The surface this nanobody covers on ClgR, a transcriptional regulator from Actinomycetes, is mostly helical, with nonpolar side chains lying among arginines and acidic residues.

The target sequence is: MTPEPLWRHLLGDQLRSIRHRRGDTLEETARRAGISPQYLSEIERGRKEPSSEMIAAVAGALGLTLAELIRAVAGNLRGPTCRAGYALAA

The starting nanobody is: EVQLLESGGGEVQPGGSLRLSCAASGFTFSNYDMSWYRQAPGKQREWVSTIFVLGVTTYAESVKGRFTISRDNAKNTLYLQMSSLRAEDTAVYYCAKESTYDTGTEDETNETYWGQGTLVTVKP

In silico complex, binder last:
Amino acid sequence: MTPEPLWRHLLGDQLRSIRHRRGDTLEETARRAGISPQYLSEIERGRKEPSSEMIAAVAGALGLTLAELIRAVAGNLRGPTCRAGYALAA
Amino acid sequence: EVQLLESGGGEVQPGGSLRLSCAASGFTFSNYDMSWYRQAPGKQREWVSTIFVLGVTTYAESVKGRFTISRDNAKNTLYLQMSSLRAEDTAVYYCAKESTYDTGTEDETNETYWGQGTLVTVKP
């Protein structure tokens, strides 16, 4: 079993994936969230630890509640690396 | 090996409804986010909706309130219920298996797989 990835990396990757699926630009999403495009880019790359308030603002910019974003991220933790500890019965 | 087979497309009057289905095989369906995309003639493919592994749903603003994505993990099937259809919804609709990552690797699989598409035509 590999070490668990850091939250900021899981969060950042999920945010970037959602933004790309939507076709939203970094500038567009950052503007809606009230942060700079540079700061959003750092969040997406897992290089920053955003506050809870900032995470909620970015989620809202992507059409998600904070709870929905957290559930989206949690779905990725159910991968094969630690299946016994995280899996829902399918 | 991944196969995605869309069905349910057809011609419909404005304001009508259709339900699209996507039969999936060749992967563990319940482990992946699944999406619908569409491509109108002469336009780029655009995202319509995603359903996440744990059941969260998201929608493009142009379809929000009119389309509902769902999945049946026991049948390995993705659905798109479309209602209040408009001329601008005319497109080929594609089922997509979204990429994901494994904990502890950055890029184990990053390919989106696409079906062949099903045509939806909303007649004037």
């Amino acid at each position: 079993m590999t070490p668990e990835p850091l939250w900021r990396h899981l969060l950042g990757d999920q945010l970037r994936s959602i933004r790309h699926r939507r076709g939203d630009t970094l500038e567009e999403t950052a503007r809606r969230a009230g942060i700079s495009p540079q700061y959003l880019s750092e969040i997406e790359r897992g290089r920053k630890e955003p506050s809870s308030e900032m995470i909620a603002a970015v989620a809202g910019a992507l059409g998600l509640t904070l709870a929905e974003l957290i559930r989206a991220v949690a779905g990725n933790l159910r991968g094969p690396t630690c299946r016994a500890g995280y899996a829902l019965a399918a | 090996e991944v196969q995605l087979l869309e069905s349910g497309g057809g011609e419909v009057q404005p304001g009508g409804s259709l339900r699209l289905s996507c039969a999936a095989s060749g992967f563990t369906f319940s482990n992946y986010d699944m999406s619908w995309y569409r491509q109108a003639p002469g336009k780029q493919r655009e995202w319509v909706s995603t359903i996440f592994v744990l059941g969260v749903t998201t929608y493009a603003e142009s379809v929000k309130g009119r389309f509902t994505i769902s999945r049946d993990n026991a049948k390995n099937t993705l659905y798109l219920q479309m209602s209040s259809l408009r001329a601008e919804d005319t497109a080929v609709y594609y089922c997509a298996k979204e990429s994901t990552y494994d904990t502890g690797t950055e890029d184990e699989t990053n390919e989106t797989y696409w079906g062949q598409g099903t045509l939806v035509t909303v007649k004037p």

All structures and binding changes described here are computational predictions, not observations. Residues are numbered sequentially along each chain, without an antibody scheme.

At the start, the binder's CDR2 loop lies across target residues including Ile18, Leu64, Ala72 and Gly75. Asp33 in CDR1 forms a salt bridge with target Arg21, which framework Trp47 and CDR3 Glu98 also touch. Each variant is made from the best design so far and compared with it.

The first variant combines Thr100Ile and Tyr101Pro in CDR3, and it ranks worse. Thr100 has no steady partner, while Tyr101 rests against target Asp13 and Asn76. Proline removes the aromatic ring and restricts the backbone, but the variant cannot be placed reliably on the target, so its contacts are unknown.

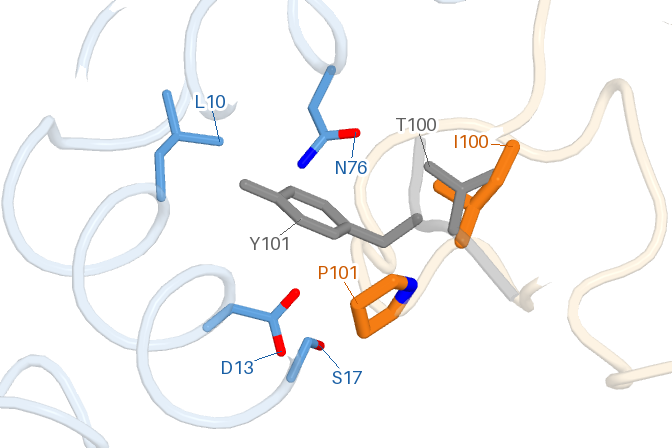
Tyr101Pro and Thr100Ile are laid onto the earlier pose near target Leu10, Asp13, Ser17 and Asn76, with old side chains gray, new ones orange and target residues blue. Each close-up shows one of several predicted models, with close polar atoms joined by dashes; the discussion ignores those that don't recur across predictions.

With Asp33Tyr in CDR1 and Tyr101Phe in CDR3, predicted affinity falls. No dependable pose emerges. Phenylalanine keeps the ring that meets target Asp13 and Asn76, whereas tyrosine at 33 gives up the charge that pairs with target Arg21. The lost salt bridge is a plausible cause, though neither replacement is tested alone.

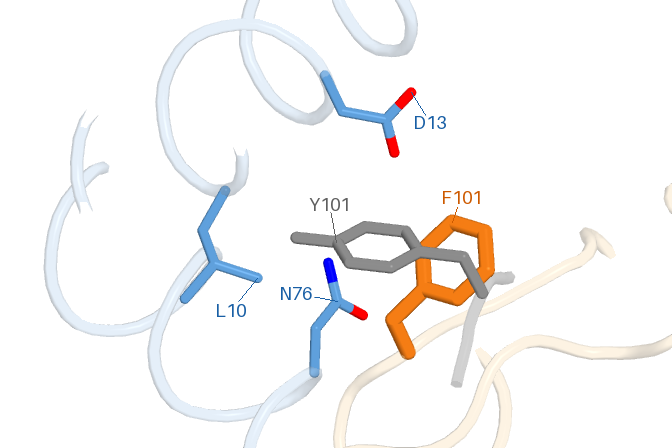
Tyr101Phe is overlaid on the earlier pose beside target Leu10, Asp13 and Asn76.

Leu54Tyr in CDR2 with Gly104Glu in CDR3 makes a poorer predicted binder. Leu54 sits against target Ala74, Gly75 and Arg78, and Gly104 grazes the target's N-terminus. The new arrangement is uncertain: tyrosine may be too bulky, or the loop may miss glycine's flexibility.

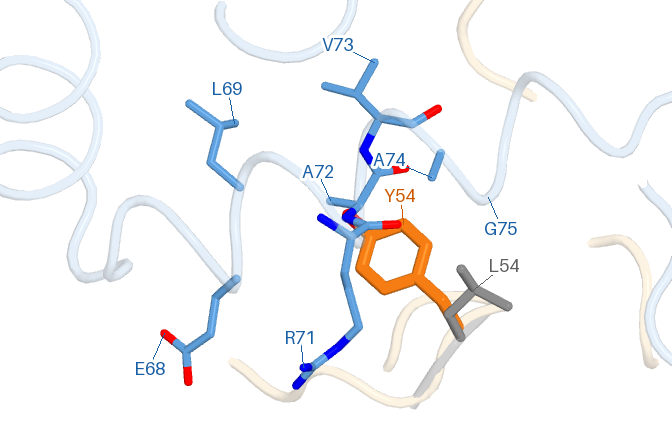
Leu54Tyr is overlaid on the earlier pose near target Arg71, Ala74 and Gly75.

Pairing Tyr101Pro with Thr103Val in CDR3 gives a variant that ranks better. Proline keeps the tyrosine's contacts with target Asp13 and Asn76 and adds Gln14. Position 103 trades contact with target Pro5 for a backbone hydrogen bond to Asp13, and binder Asn31 gains a hydrogen bond to target Arg78. The same proline fares worse alongside Thr100Ile, so the accompanying replacement seems to matter. Tyr101Pro and Thr103Val are both carried forward.

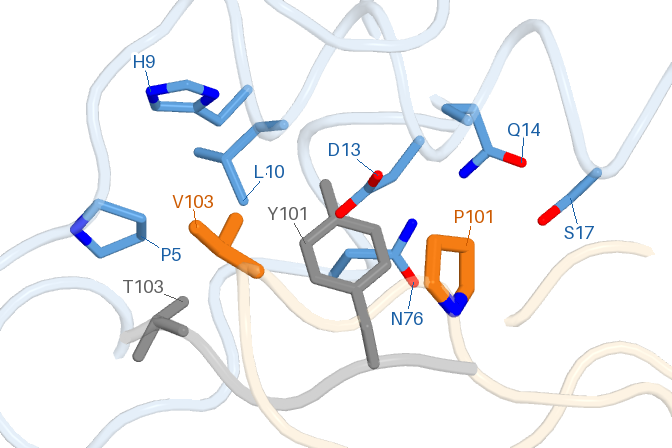
Tyr101Pro and Thr103Val appear near target Pro5, Asp13, Gln14 and Asn76, with the old binder laid onto the new pose.

Asn31Arg in CDR1 together with Leu54Tyr ranks far lower. The pair removes the asparagine that bonds to target Arg78 and enlarges the side chain against Ala74 and Gly75. Charge repulsion and crowding are both possible, but there is no trustworthy pose to check them against.

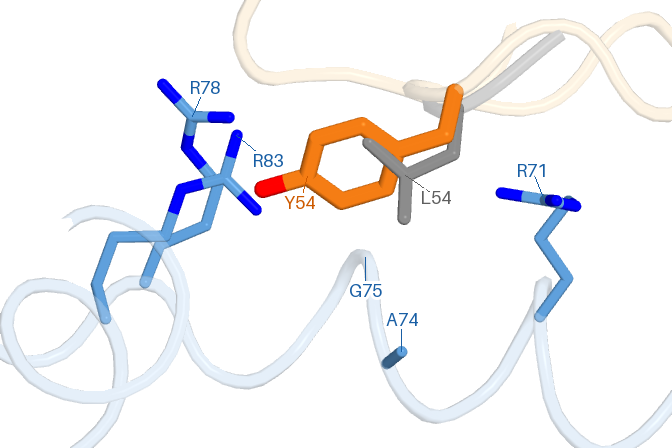
Leu54Tyr is superimposed on the earlier pose beside target Ala74, Gly75 and Arg78.

Val103Ser alone is predicted to destabilize the complex greatly. Val103 bonds to target Asp13 through the backbone, which serine could also do, yet the variant finds no settled position. Valine's branched side chain may help hold this version of the loop in shape.

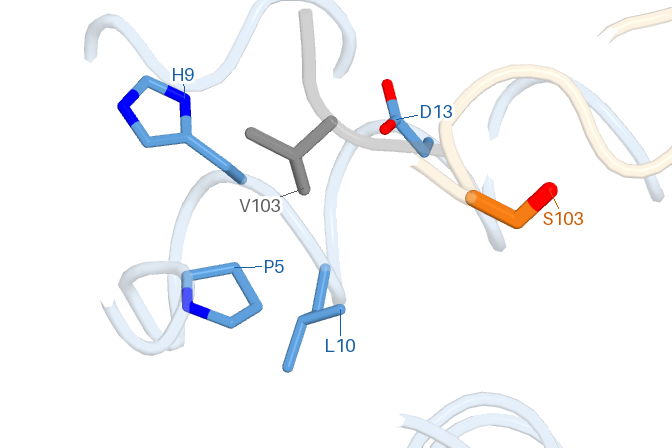
Val103Ser is overlaid on the earlier pose near target Pro5, His9, Leu10 and Asp13.

When Asn31Tyr is joined by Phe52Gln in CDR2, predicted affinity falls sharply. Asn31 bonds to target Arg78, and the ring of binder Phe52 covers target Ile18 and Ala72. The variant's own contacts are unresolved. Polar glutamine is probably a poor match for those two nonpolar residues, although the tyrosine may share the blame.

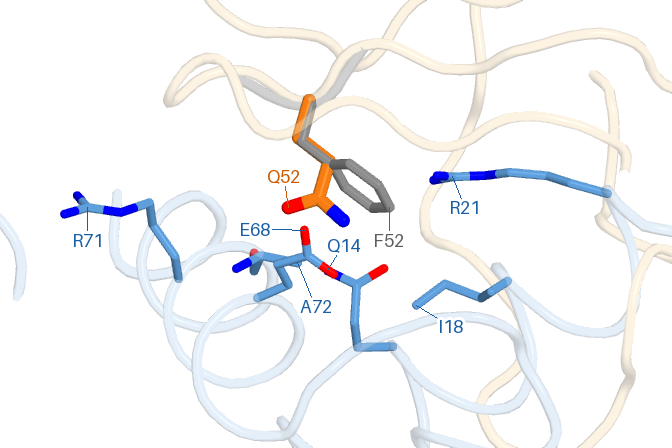
Phe52Gln is laid onto the earlier pose among target Ile18, Arg21, Glu68 and Ala72.

The next variant carries Thr50Val and Thr58Ser in CDR2, and it ranks far worse. Thr50 only brushes target Arg21, while Thr58 leans on target Leu64. One loses a hydroxyl and the other a methyl group. Either could matter in a close fit, though the new contacts cannot be assigned.

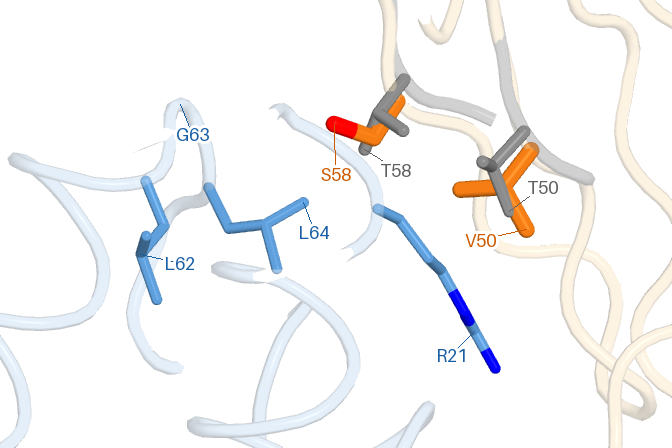
Thr58Ser and Thr50Val are shown with target Arg21, Leu62, Gly63 and Leu64.

Leu54Gly with Val103Thr yields a much poorer predicted binder. Glycine removes the side chain lying against target Ala74 and Gly75 and makes the backbone more flexible. Threonine keeps valine's branched shape near target Asp13 but adds polarity. Losing the leucine is the larger chemical change, yet without a reliable pose or separate tests the cause stays open.

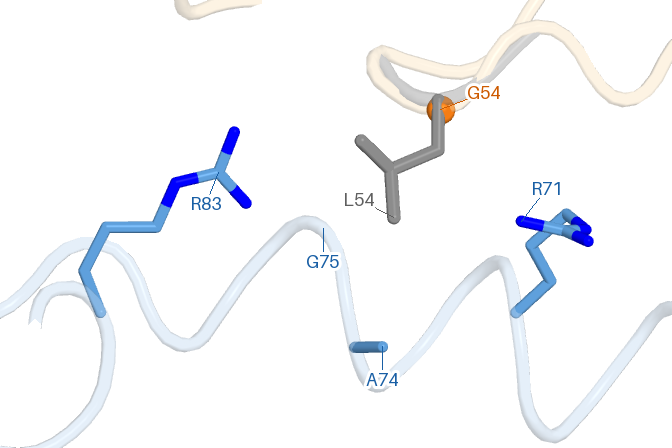
Leu54Gly is superimposed on the earlier pose near target Arg71, Ala74, Gly75 and Arg83.

With the single replacement Asp102Ser in CDR3, the design ranks far higher. The aspartate only grazes target Asp13, whereas serine rests against target Tyr86. Removing a negative charge beside another acid likely relieves repulsion, showing how a residue with little contact can still be costly. The hydrogen bond from binder Asn31 to target Arg78 disappears, so it seems dispensable. Ser102 becomes part of the best design so far.

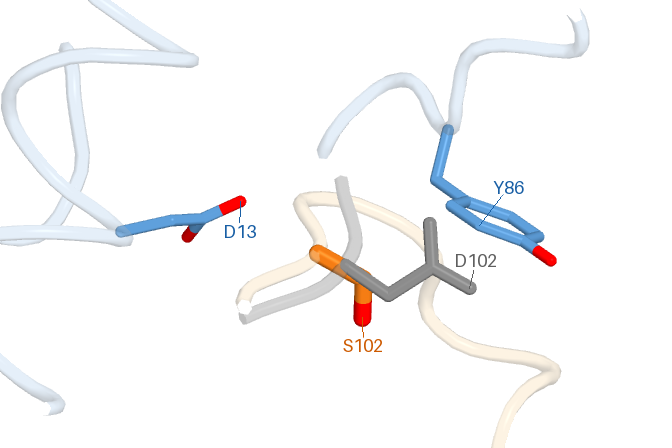
Asp102Ser is shown with target Asp13 and Tyr86.

Val103Thr, now tried by itself, leaves predicted affinity about the same. Valine here touches target His9 and keeps its backbone bond to Asp13, while threonine instead meets target Pro5 and Leu10. The two side chains are alike in size and branching, and one set of contacts appears to make up for the other. Valine stays.

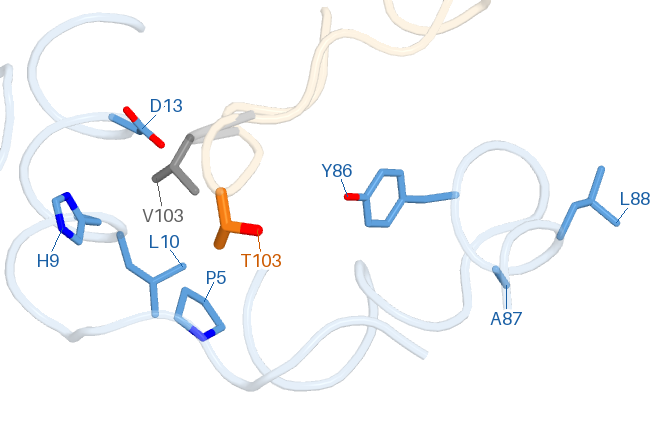
Val103Thr appears beside target Pro5, His9, Leu10 and Asp13.

Combining Thr100Ile with Val103Thr also ranks about level with the best design so far. Thr100 brushes target Asn76, and isoleucine finds no lasting partner in this variant. Threonine at 103 loses the contact with target His9 but retains the backbone bond to Asp13. Little changes at the interface, and neither replacement is kept.

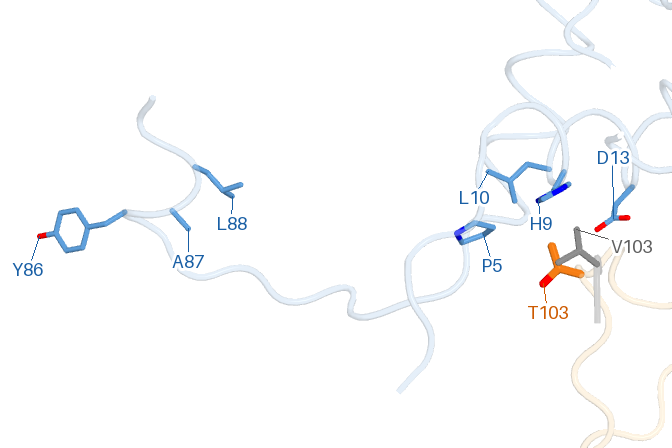
Val103Thr is drawn with target His9, Leu10, Asp13 and Tyr86.

Asn31Arg with Val103Thr makes no appreciable difference to the ranking. Asn31 has no steady contact by now, and arginine only just reaches target Arg78. Threonine at 103 holds neither of valine's contacts with target His9 and Asp13, suggesting that these matter little once Ser102 is present. The tolerance of arginine also casts suspicion on Leu54Tyr in their earlier pairing, although the background differs. The best design so far is unchanged.

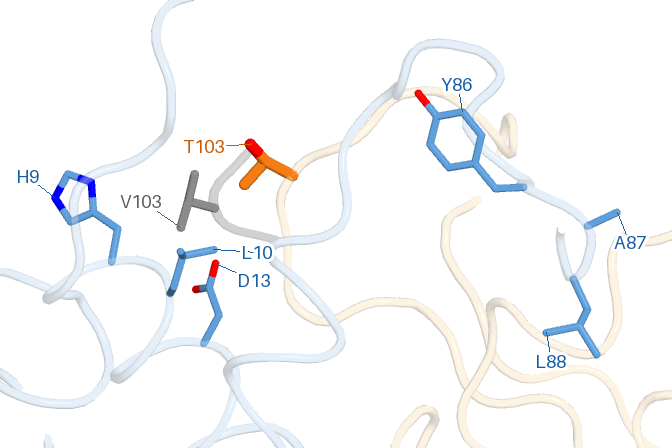
Val103Thr is seen near target His9, Asp13, Tyr86 and Leu88.

Ser35Gly in CDR1 plus Thr100Ile is predicted to stabilize the complex. Position 35 has no steady target contact before or after. At 100, a glancing touch on target Asn76 gives way to isoleucine lying against target Pro80, a suitable nonpolar partner, and binder Ser99 gains a backbone hydrogen bond to target Arg21. Since the earlier variants with Ile100 bring no gain, glycine may let CDR3 settle differently, but its role is not isolated. Both replacements are carried forward.

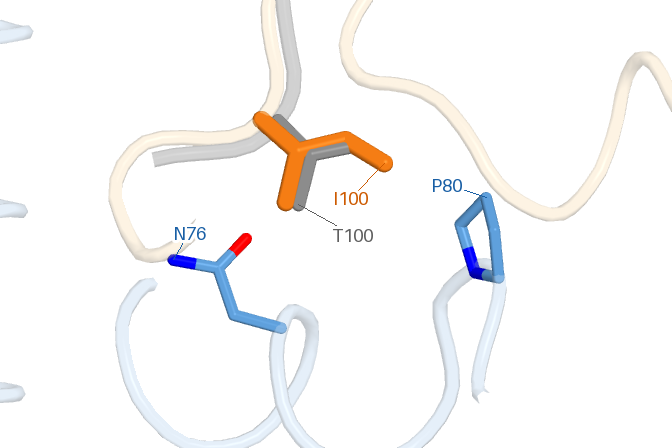
Thr100Ile is shown with target Asn76 and Pro80.

Ser99Asp in CDR3 ranks lower. The backbone bond to target Arg21 is lost, aspartate merely skims target Ser17, and binder Ile100 comes away from target Pro80. An acid near an arginine can look attractive, but here it apparently shifts the loop without forming a salt bridge. Serine is retained.

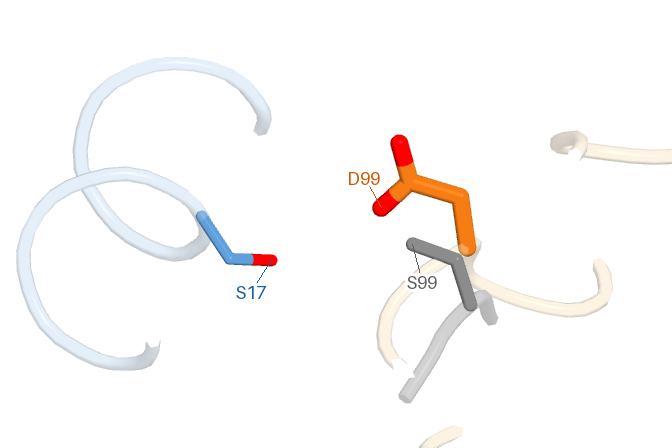
Ser99Asp appears beside target Ser17.

With Glu98Trp and Asp107Ala in CDR3, predicted affinity falls steeply. In the best design so far, Glu98 both lies against target Arg21 and forms a salt bridge with it, while binder Asp107 has no regular partner. The variant cannot be positioned with confidence. Exchanging the bridging acid for a bulky, neutral ring is the likelier cause, though alanine could also alter the loop.

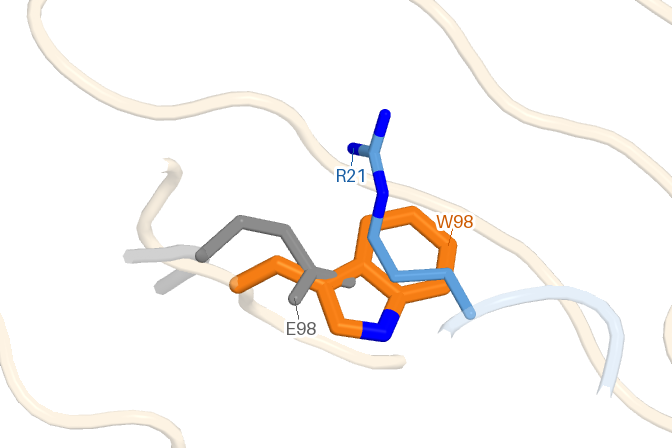
Glu98Trp is drawn with target Arg21.

Leu54Tyr together with Glu98Asp ranks far worse. Leu54 now makes a backbone hydrogen bond to target Arg71 as well as touching Ala74 and Gly75. Aspartate at 98 keeps the charge but is one carbon shorter, and may not reach target Arg21. No reliable pose distinguishes this from crowding by tyrosine, which accompanies a lower rank each time it appears. Neither replacement is kept.

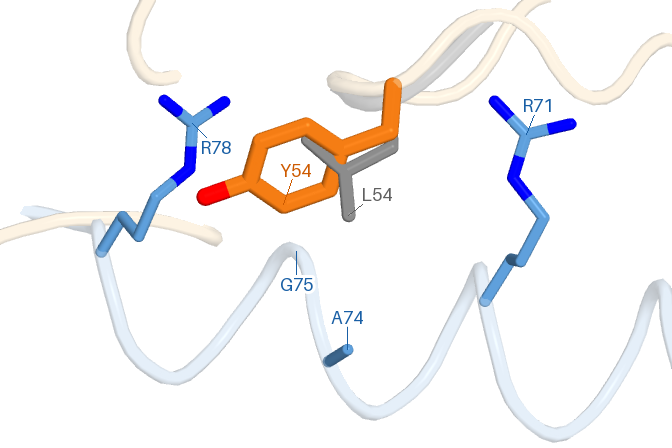
Leu54Tyr is laid onto the earlier pose near target Arg71, Ala74, Gly75 and Arg78.

The best design overall carries Ser35Gly, Thr100Ile, Tyr101Pro, Asp102Ser and Thr103Val. It ranks far better than the start, and its interface is predicted with confidence.

Its sequence is: EVQLLESGGGEVQPGGSLRLSCAASGFTFSNYDMGWYRQAPGKQREWVSTIFVLGVTTYAESVKGRFTISRDNAKNTLYLQMSSLRAEDTAVYYCAKESIPSVGTEDETNETYWGQGTLVTVKP

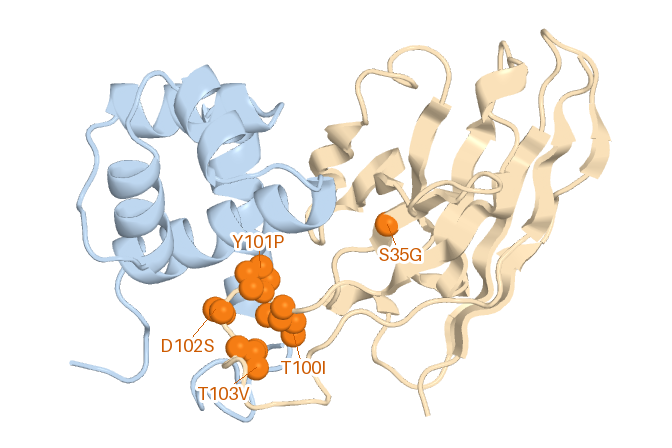
The whole final complex is shown with the target pale blue, the binder pale orange and the side chains that differ from the start as orange spheres.

The predictions favor a binder that surrounds target Arg21, with salt bridges from Asp33 and Glu98, the ring of Trp47 alongside, and a backbone hydrogen bond from Ser99. They also favor a largely nonpolar CDR2 face: aromatic Phe52 over target Ile18 and Ala72, aliphatic Val53 and Leu54 around target Gly75, Val56 against target Glu68 and Arg71, and Thr58 on target Leu64.

In CDR3, the preferred combination has nonpolar Ile100 against target Pro80, accompanied by Gly35 in CDR1, and compact Pro101 against target Asp13, Gln14, Ser17 and Asn76. Small, uncharged serine at 102 gives the clearest gain from a single replacement. With it in place, either valine or threonine serves at 103.

The predictions disfavor aspartate at 99 or 102 and, in the loop where it is tried, serine at 103. On the less direct evidence of paired replacements, they also argue against removing or shortening the acids that meet target Arg21, making position 52 polar, altering the threonines at 50 and 58 together, and putting anything as large as tyrosine or as small as glycine at 54.